How does a small helical protein get a grip on a surface that mixes charges, hydrophobic side chains and a loop of polar backbone? That is the problem posed by our target, a bacterial response regulatory domain-containing protein. Covering such a surface strips away its water, and the polar groups underneath need new partners.

Here is the target: MSVVLIVEDNDKNMKLARDVLQAKGYSTLEAVTGEDGVRIAKEQCPDLVLMDIQLPGISGIDALKALRSDAQTAKIPVAALTASVTPTDRSQIAAAGFDAFLSKPINLKEFLETVKRLTEGERA

And here is our starting binder, 64 residues long: NNSSPSVRRRVRIYREGFGNLYDIFRARLEAEHGGPLSDEQVVARFEDDYGVFAEQVERQLAQQ

A model of the two together, with the target as the first chain:
């Protein structure tokens, strides 16, 4: 059973991601700040982190850096969640080192294909 | 069916965009409510609970 940590501060976005993933048989963990996301990832070692870029406290980019700096979490795939609509924003997020990018609101086909790929294929 | 054309369109968009999640959501909501709900009631709650709007979802579907 693949476990997905969702790091998201918006209640509605969290509920959508949770309900989509659980409907497809994933287990989910939740964090509402980047700091809690990093802590839970270290404690629970999920198979994938979905990380909102715009978080209160530390940003999703800073949280990614924290995960990459600890050997315990450095190899966990991390997908960015973004409401960004500009190519410049997407280029900046890609340069930060995320393994994938997912739009908000969730595009179901793209979302599920990406989650499957990262939970099943990233361990090469 | 008493649903307006606008509501029926939104139901179609959400079923296309979210597949069986919409129907699971409806069933859960009706179970919580203790009986059937109209399309208007389910659509409004779906949009509110998930913070989604039909034109955003429709644009995403058009890009596939």
């Amino acid at each position: 059973m693949s476990v997905v940590l969702i790091v998201e501060d918006n209640d509605k976005n969290m509920k959508l991601a949770r309900d989509v993933l659980q409907a497809k048989g994933y287990s989910t963990l939740e964090a509402v700040t980047g700091e809690d996301g990093v802590r839970i990832a270290k404690e629970q070692c999920p198979d994938l982190v979905l990380m909102d870029i715009q978080l209160p406290g530390i940003s999703g980019i800073d949280a990614l850096k924290a995960l990459r700096s600890d050997a315990q979490t450095a190899k966990i795939p991390v997908a960015a969640l973004t409401a960004s609509v500009t190519p410049t924003d997407r280029s900046q997020i890609a340069a930060a080192g995320f393994d994938a990018f997912l739009s908000k609101p969730i595009n179901l086909k793209e979302f599920l294909e990406t989650v499957k790929r990262l939970t099943e294929g990233e361990r090469a | 069916n008493n649903s307006s054309p606008s509501v029926r369109r939104r139901v179609r968009i959400y079923r296309e965009g979210f597949g069986n999640l919409y129907d699971i959501f409806r069933a859960r909501l009706e179970a919580e409510h203790g009986g059937p709900l109209s399309d208007e009631q389910v659509v409004a709650r779906f949009e509110d609970d998930y913070g989604v709007f039909a034109e955003q979802v429709e644009r995403q579907l058009a890009q596939q």

Every structure and binding outcome here is a prediction, with no affinity measurement behind it.

At the start, binder F18 rests on target L16, while L21, R28 and Y50 gather around target D19. Binder D48 pairs with target K12, and Q56 and Q60 lie against target P105. A script chooses the swaps, and we compare each variant with the best design so far, the reference.

## Asparagine at 17

G17N gives a poorer predicted binder. Glycine, in the binder's first helix, only grazes target L108. Asparagine hydrogen-bonds to target N107 and the backbone of I106, and a main-chain bond forms with L108. These attractive contacts don't explain the outcome. The starting design remains the reference.

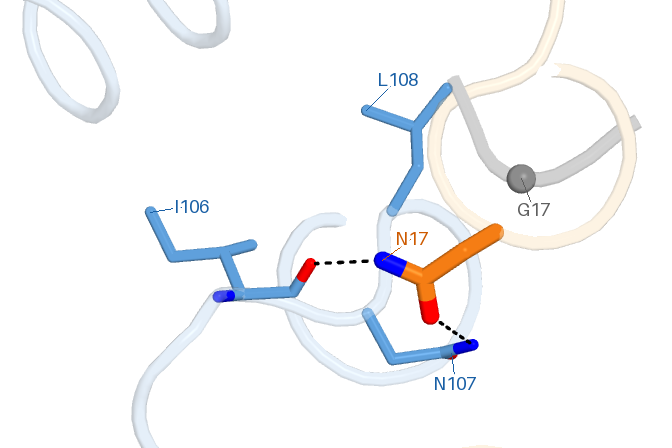
G17N beside target I106, N107 and L108, with the old side chain in gray, the new one in orange and target residues in blue. Only one of the repeated predictions is pictured each time, with dashes for its possible hydrogen bonds; the description keeps to bonds found in a majority of the models.

## Positions 17 and 60

With G17N+Q60K, we have a better predicted binder. N17 makes the bonds we just saw. In helix 4, lysine keeps glutamine's hydrogen bond to the target's P105 backbone, adds bonds to S103, lies against N107 and forms a salt bridge with E110. Binder F18 gains contact with target I106, while Q64 loses its bond to N107.

Only the lysine separates this from the previous variant, so it makes the difference when N17 is present, perhaps through its reach and charge. Both swaps enter the reference.

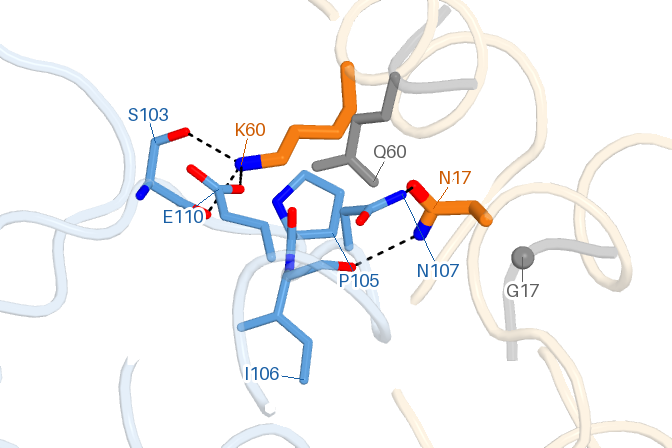
G17N+Q60K with target S103, P105, I106, N107 and E110.

## Tyrosine at 21

L21Y is a better predicted binder. In helix 2, leucine touches just target D19, whereas the larger ring also covers V20, A23 and L108. Burying this hydrophobic patch is a plausible source of the gain. Binder N20 also picks up a hydrogen bond to target K24, though K60 loses touch with N107 and E110. We carry Y21 forward.

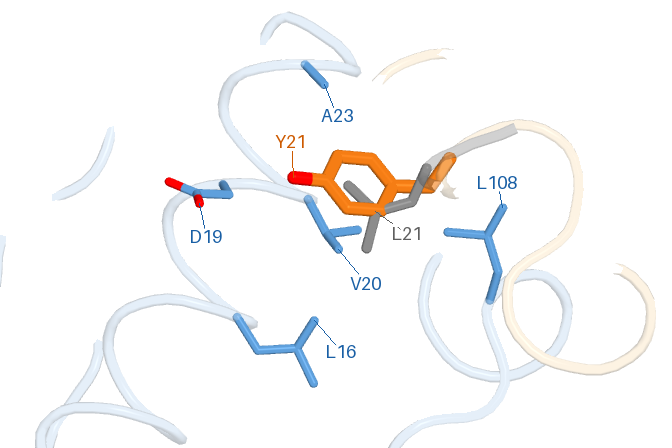
L21Y among target L16, D19, V20, A23 and L108.

## Charge reversal at 16

E16R leaves predicted binding about level. Either side chain only brushes target N107, so the charge probably has little to act on. The reference keeps E16.

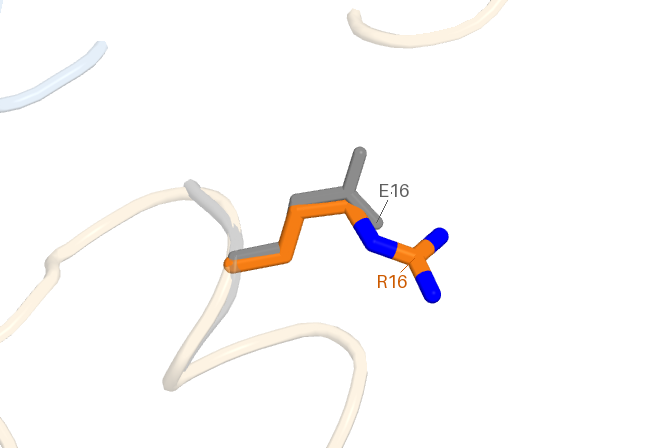
E16R, with no target residue near enough to draw.

## Positions 17, 21, 32 and 60

N17G+Y21L+E32R+K60Q makes a poorer predicted binder. Three of these swaps restore starting residues. Glycine gives up the bonds to the target loop, leucine uncovers the hydrophobic patch, and glutamine loses target S103. Position 32 has no lasting contact either way. The decline fits our earlier results, but we can't divide it among the swaps, and none is kept.

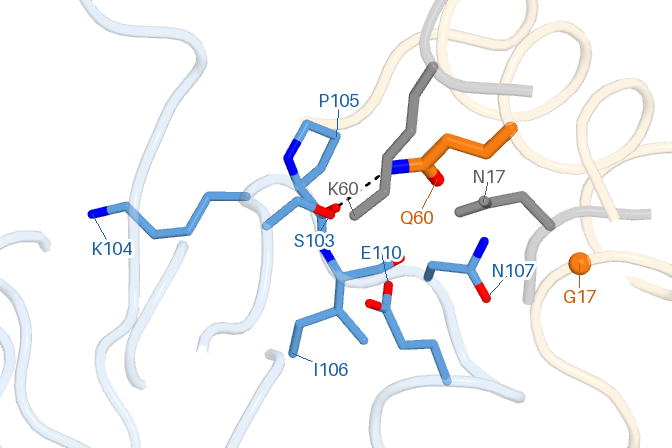
N17G+K60Q from this variant, along target residues S103 through N107 and E110.

## Positions 17 and 44

N17Q+A44E is a poorer predicted binder. Glutamine carries the same amide one carbon farther out. It bonds to the target backbone at P105 and I106, but loses the hydrogen bond to N107. Position 44, in helix 3, stays clear of the target. Amide placement may matter, although A44E could also contribute. The reference stands.

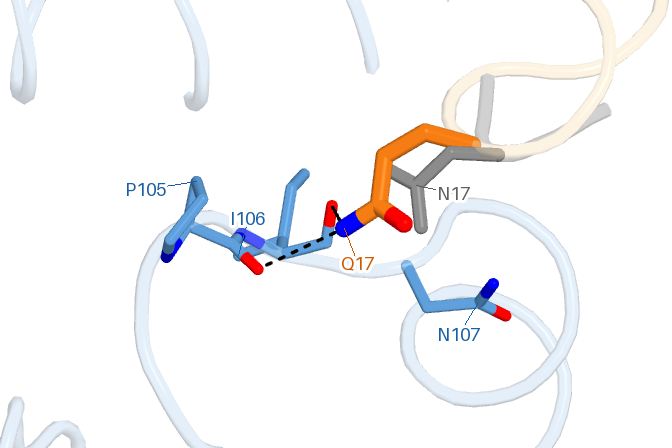
N17Q next to target P105, I106 and N107.

## Positions 16 and 17

For E16S+N17M, the result is a poorer predicted binder. Serine, like glutamate, hardly meets the target. Methionine lies along target P105, I106 and N107 and retains the main-chain bond to L108, but its side chain makes none of asparagine's hydrogen bonds. Packing seems an inadequate substitute, though this swap isn't tested alone. We keep neither.

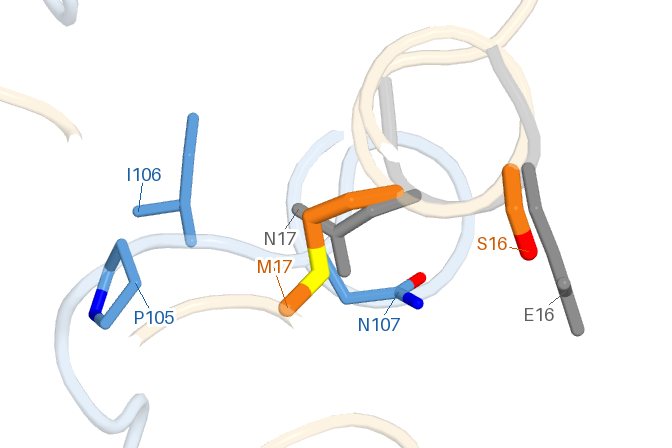
E16S+N17M near target P105, I106 and N107.

## Glutamate at 17

N17E produces a much poorer predicted binder. Bonds to target N107 and L108 survive, but the one to the I106 backbone goes, and binder Y21 slips off target L108. New contacts from binder V52 and K60 don't make up for it. A carboxylate cannot donate a hydrogen bond to a backbone carbonyl, and partly burying its charge is probably costly. N17 stays.

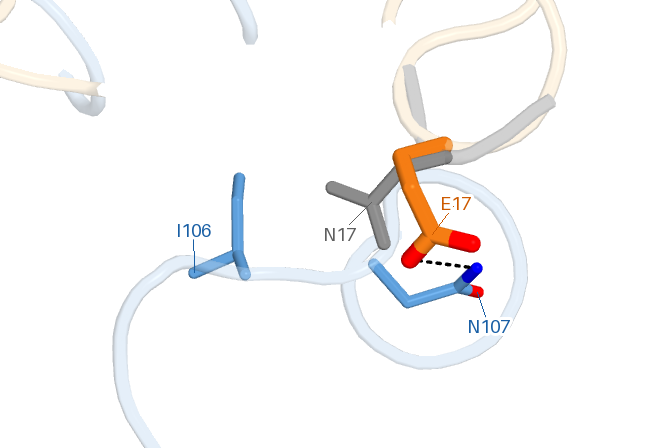
N17E facing target I106 and N107.

## Tyrosine at 25

With F25Y, predicted binding is essentially unchanged. Neither ring makes steady contact from this spot in helix 2, so the added hydroxyl has no evident target partner. We retain F25.

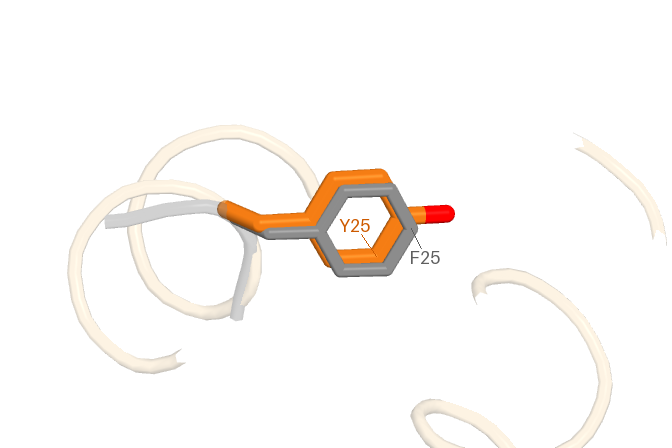
F25Y, with no target residue within drawing range.

## Positions 19, 24, 28 and 49

G19A+I24V+R28H+D49Q is a much poorer predicted binder, and the model cannot place it confidently on the target. In the reference, binder R28 forms a salt bridge with target D19, and D49 leans on target K15. Binder G19 and I24 touch the target only lightly. Histidine is shorter than arginine and mostly neutral, while alanine could strain a loop that uses glycine. We can't single out a cause, and all four are dropped.

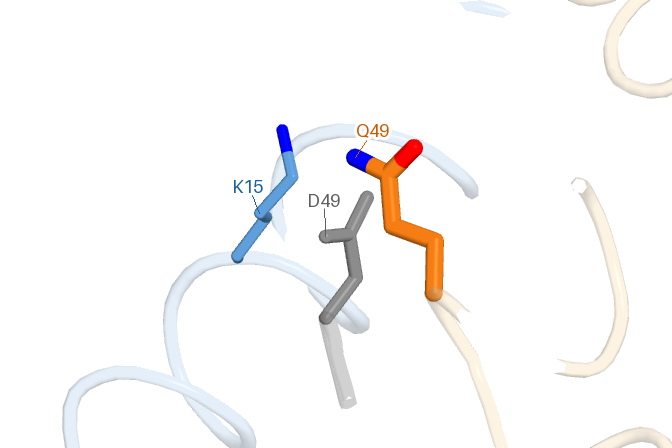
D49Q from this variant, with target K15.

## Arginine at 64

Q64R is neither a better nor a poorer predicted binder. The binder's terminal glutamine now only skims target N107, and arginine finds no lasting partner, perhaps because chain ends are mobile. Q64 remains.

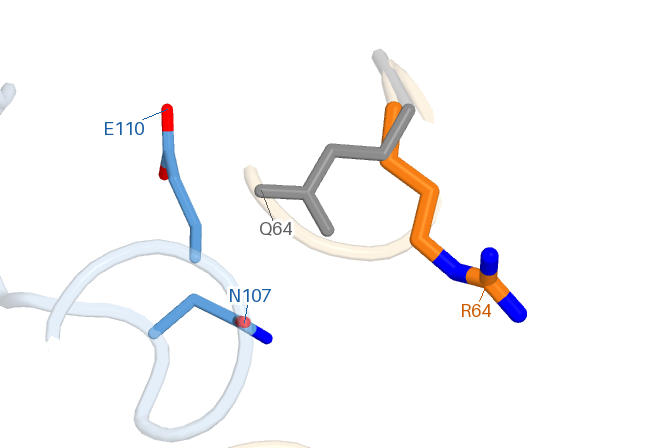
Q64R in the vicinity of target N107 and E110.

## Positions 16, 18, 50 and 64

E16M+F18I+Y50L+Q64R yields a much poorer predicted binder, with no reliable bound arrangement. In the reference, F18 covers target L16 and I106, while Y50 spans target K15, L16 and D19 and hydrogen-bonds to D19. Both rings are removed here. Since other swaps at 16 and 64 are tolerated singly, the rings are the likelier explanation, though neither is isolated. The reference is unchanged.

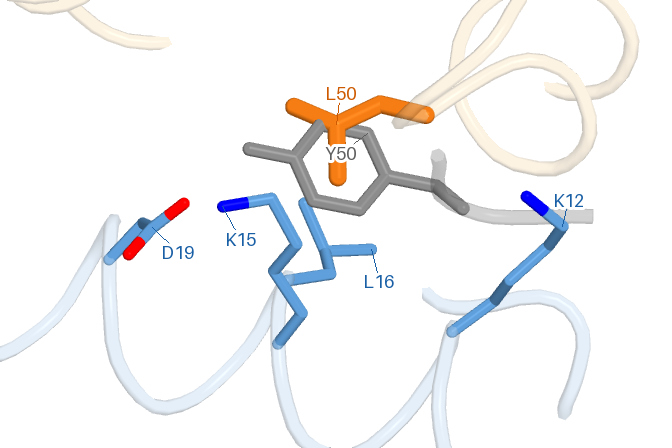
Y50L from this variant, with target K12, K15, L16 and D19.

## Serine at 48

D48S comes out about even in predicted binding. Serine loses the salt bridge to target K12 but keeps the bond made through its own backbone, and binder K60 regains target E110. The lost ion pair may be worth little, or the regained one may offset it. We stay with D48.

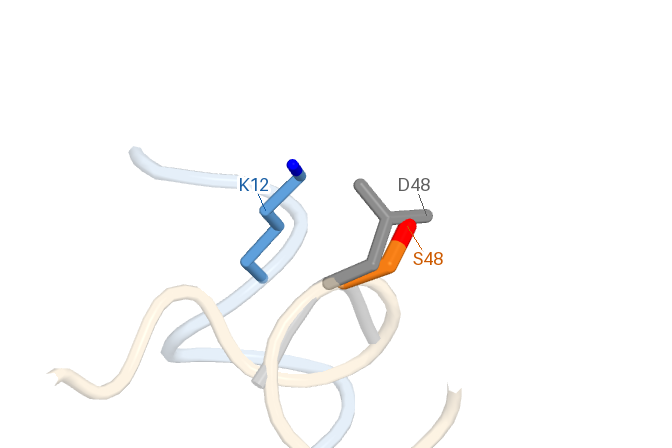
D48S alongside target K12.

## Positions 16, 20, 45 and 53

E16R+N20D+R45A+F53T is a better predicted binder. Aspartate at 20, in helix 2, turns a hydrogen bond with target K24 into a salt bridge. R16 still only brushes the target, and positions 45 and 53 have no steady contact before or after. Elsewhere, binder N17 adds a backbone bond to target N107, and K60 recovers N107 and E110 while releasing the P105 backbone.

The new charge pair is a tempting explanation, particularly as E16R alone changes little, but no variant isolates it. All four swaps join the reference.

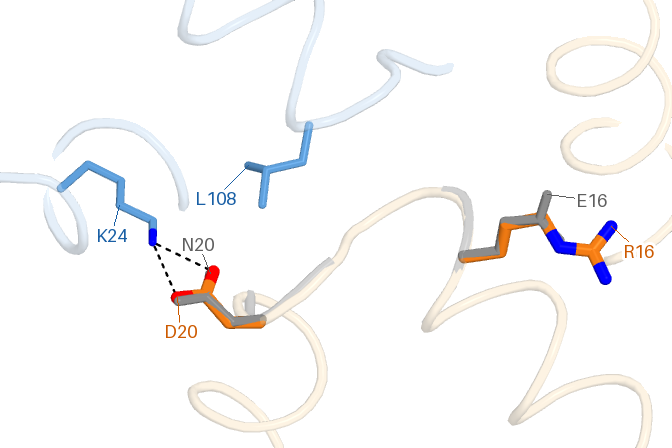
E16R+N20D from this variant, with target K24 and L108.

## Positions 57 and 60

V57Q+K60Y gives us a much poorer predicted binder. Glutamine at 57 makes fuller contact with target P105, and tyrosine lies across S103, P105 and N107. But the hydrogen bonds to S103 vanish, and the E110 salt bridge becomes a hydrogen bond. Binder N17 also loses its bonds to target I106 and N107. The added bulk may disturb the whole polar network along this loop. Neither swap is kept.

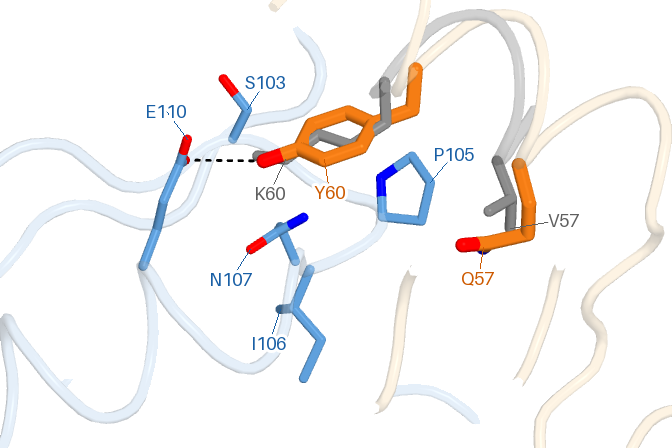
V57Q+K60Y against target S103, P105, I106, N107 and E110.

## Positions 20 and 50

D20E+Y50Q is a much poorer predicted binder, and its placement on the target is uncertain. Glutamate keeps the charge that pairs with target K24, but lengthens its tether. Glutamine can hydrogen-bond, yet lacks the broad face that tyrosine lays over target K15, L16 and D19. Losing that ring seems the larger change, although the two swaps aren't separated. The reference holds.

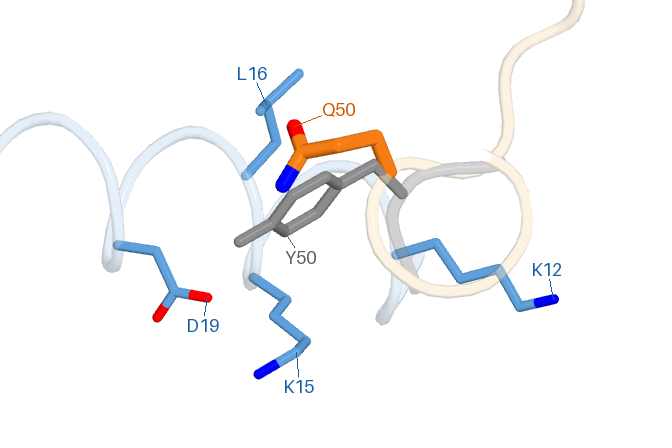
Y50Q, with the variant overlaid on the earlier design's pose, beside target K12, K15, L16 and D19.

## What this target wants

The best design overall carries E16R+G17N+N20D+L21Y+R45A+F53T+Q60K. It is a much better predicted binder than the start, with a confidently modelled interface.

Its sequence is: NNSSPSVRRRVRIYRRNFGDYYDIFRARLEAEHGGPLSDEQVVAAFEDDYGVTAEQVERKLAQQ

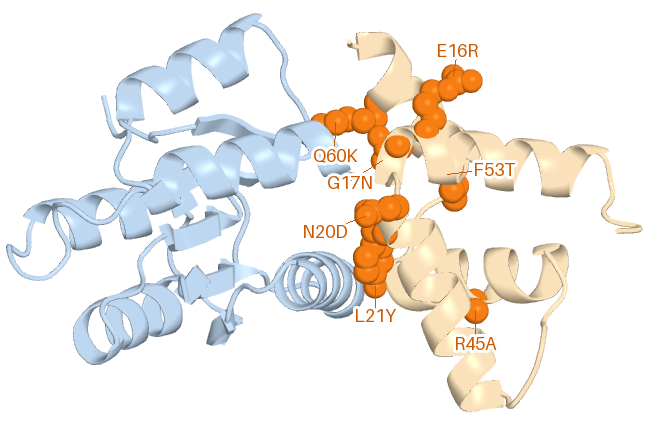
The final complex, with the target pale blue, the binder pale orange and side chains that differ from the start as orange spheres.

Along the target's S103 to E110 stretch, the predictions favor a short neutral amide at binder position 17 together with lysine at 60. Asparagine without that lysine does not help. At 21 they favor tyrosine, bridging target V20, A23 and L108.

With support only from combined swaps, they also favor aromatic rings at 18 and 50 over target L16, arginine at 28 opposite target D19, and aspartate at 20 opposite target K24. Positions 16, 25, 48 and 64 tolerate the single swaps tried.

The predictions argue most directly against an acid at 17. They also discourage longer side chains there, added bulk at 57 and 60 together, and removal of the interface rings. Extra contacts alone do not guarantee better predicted binding.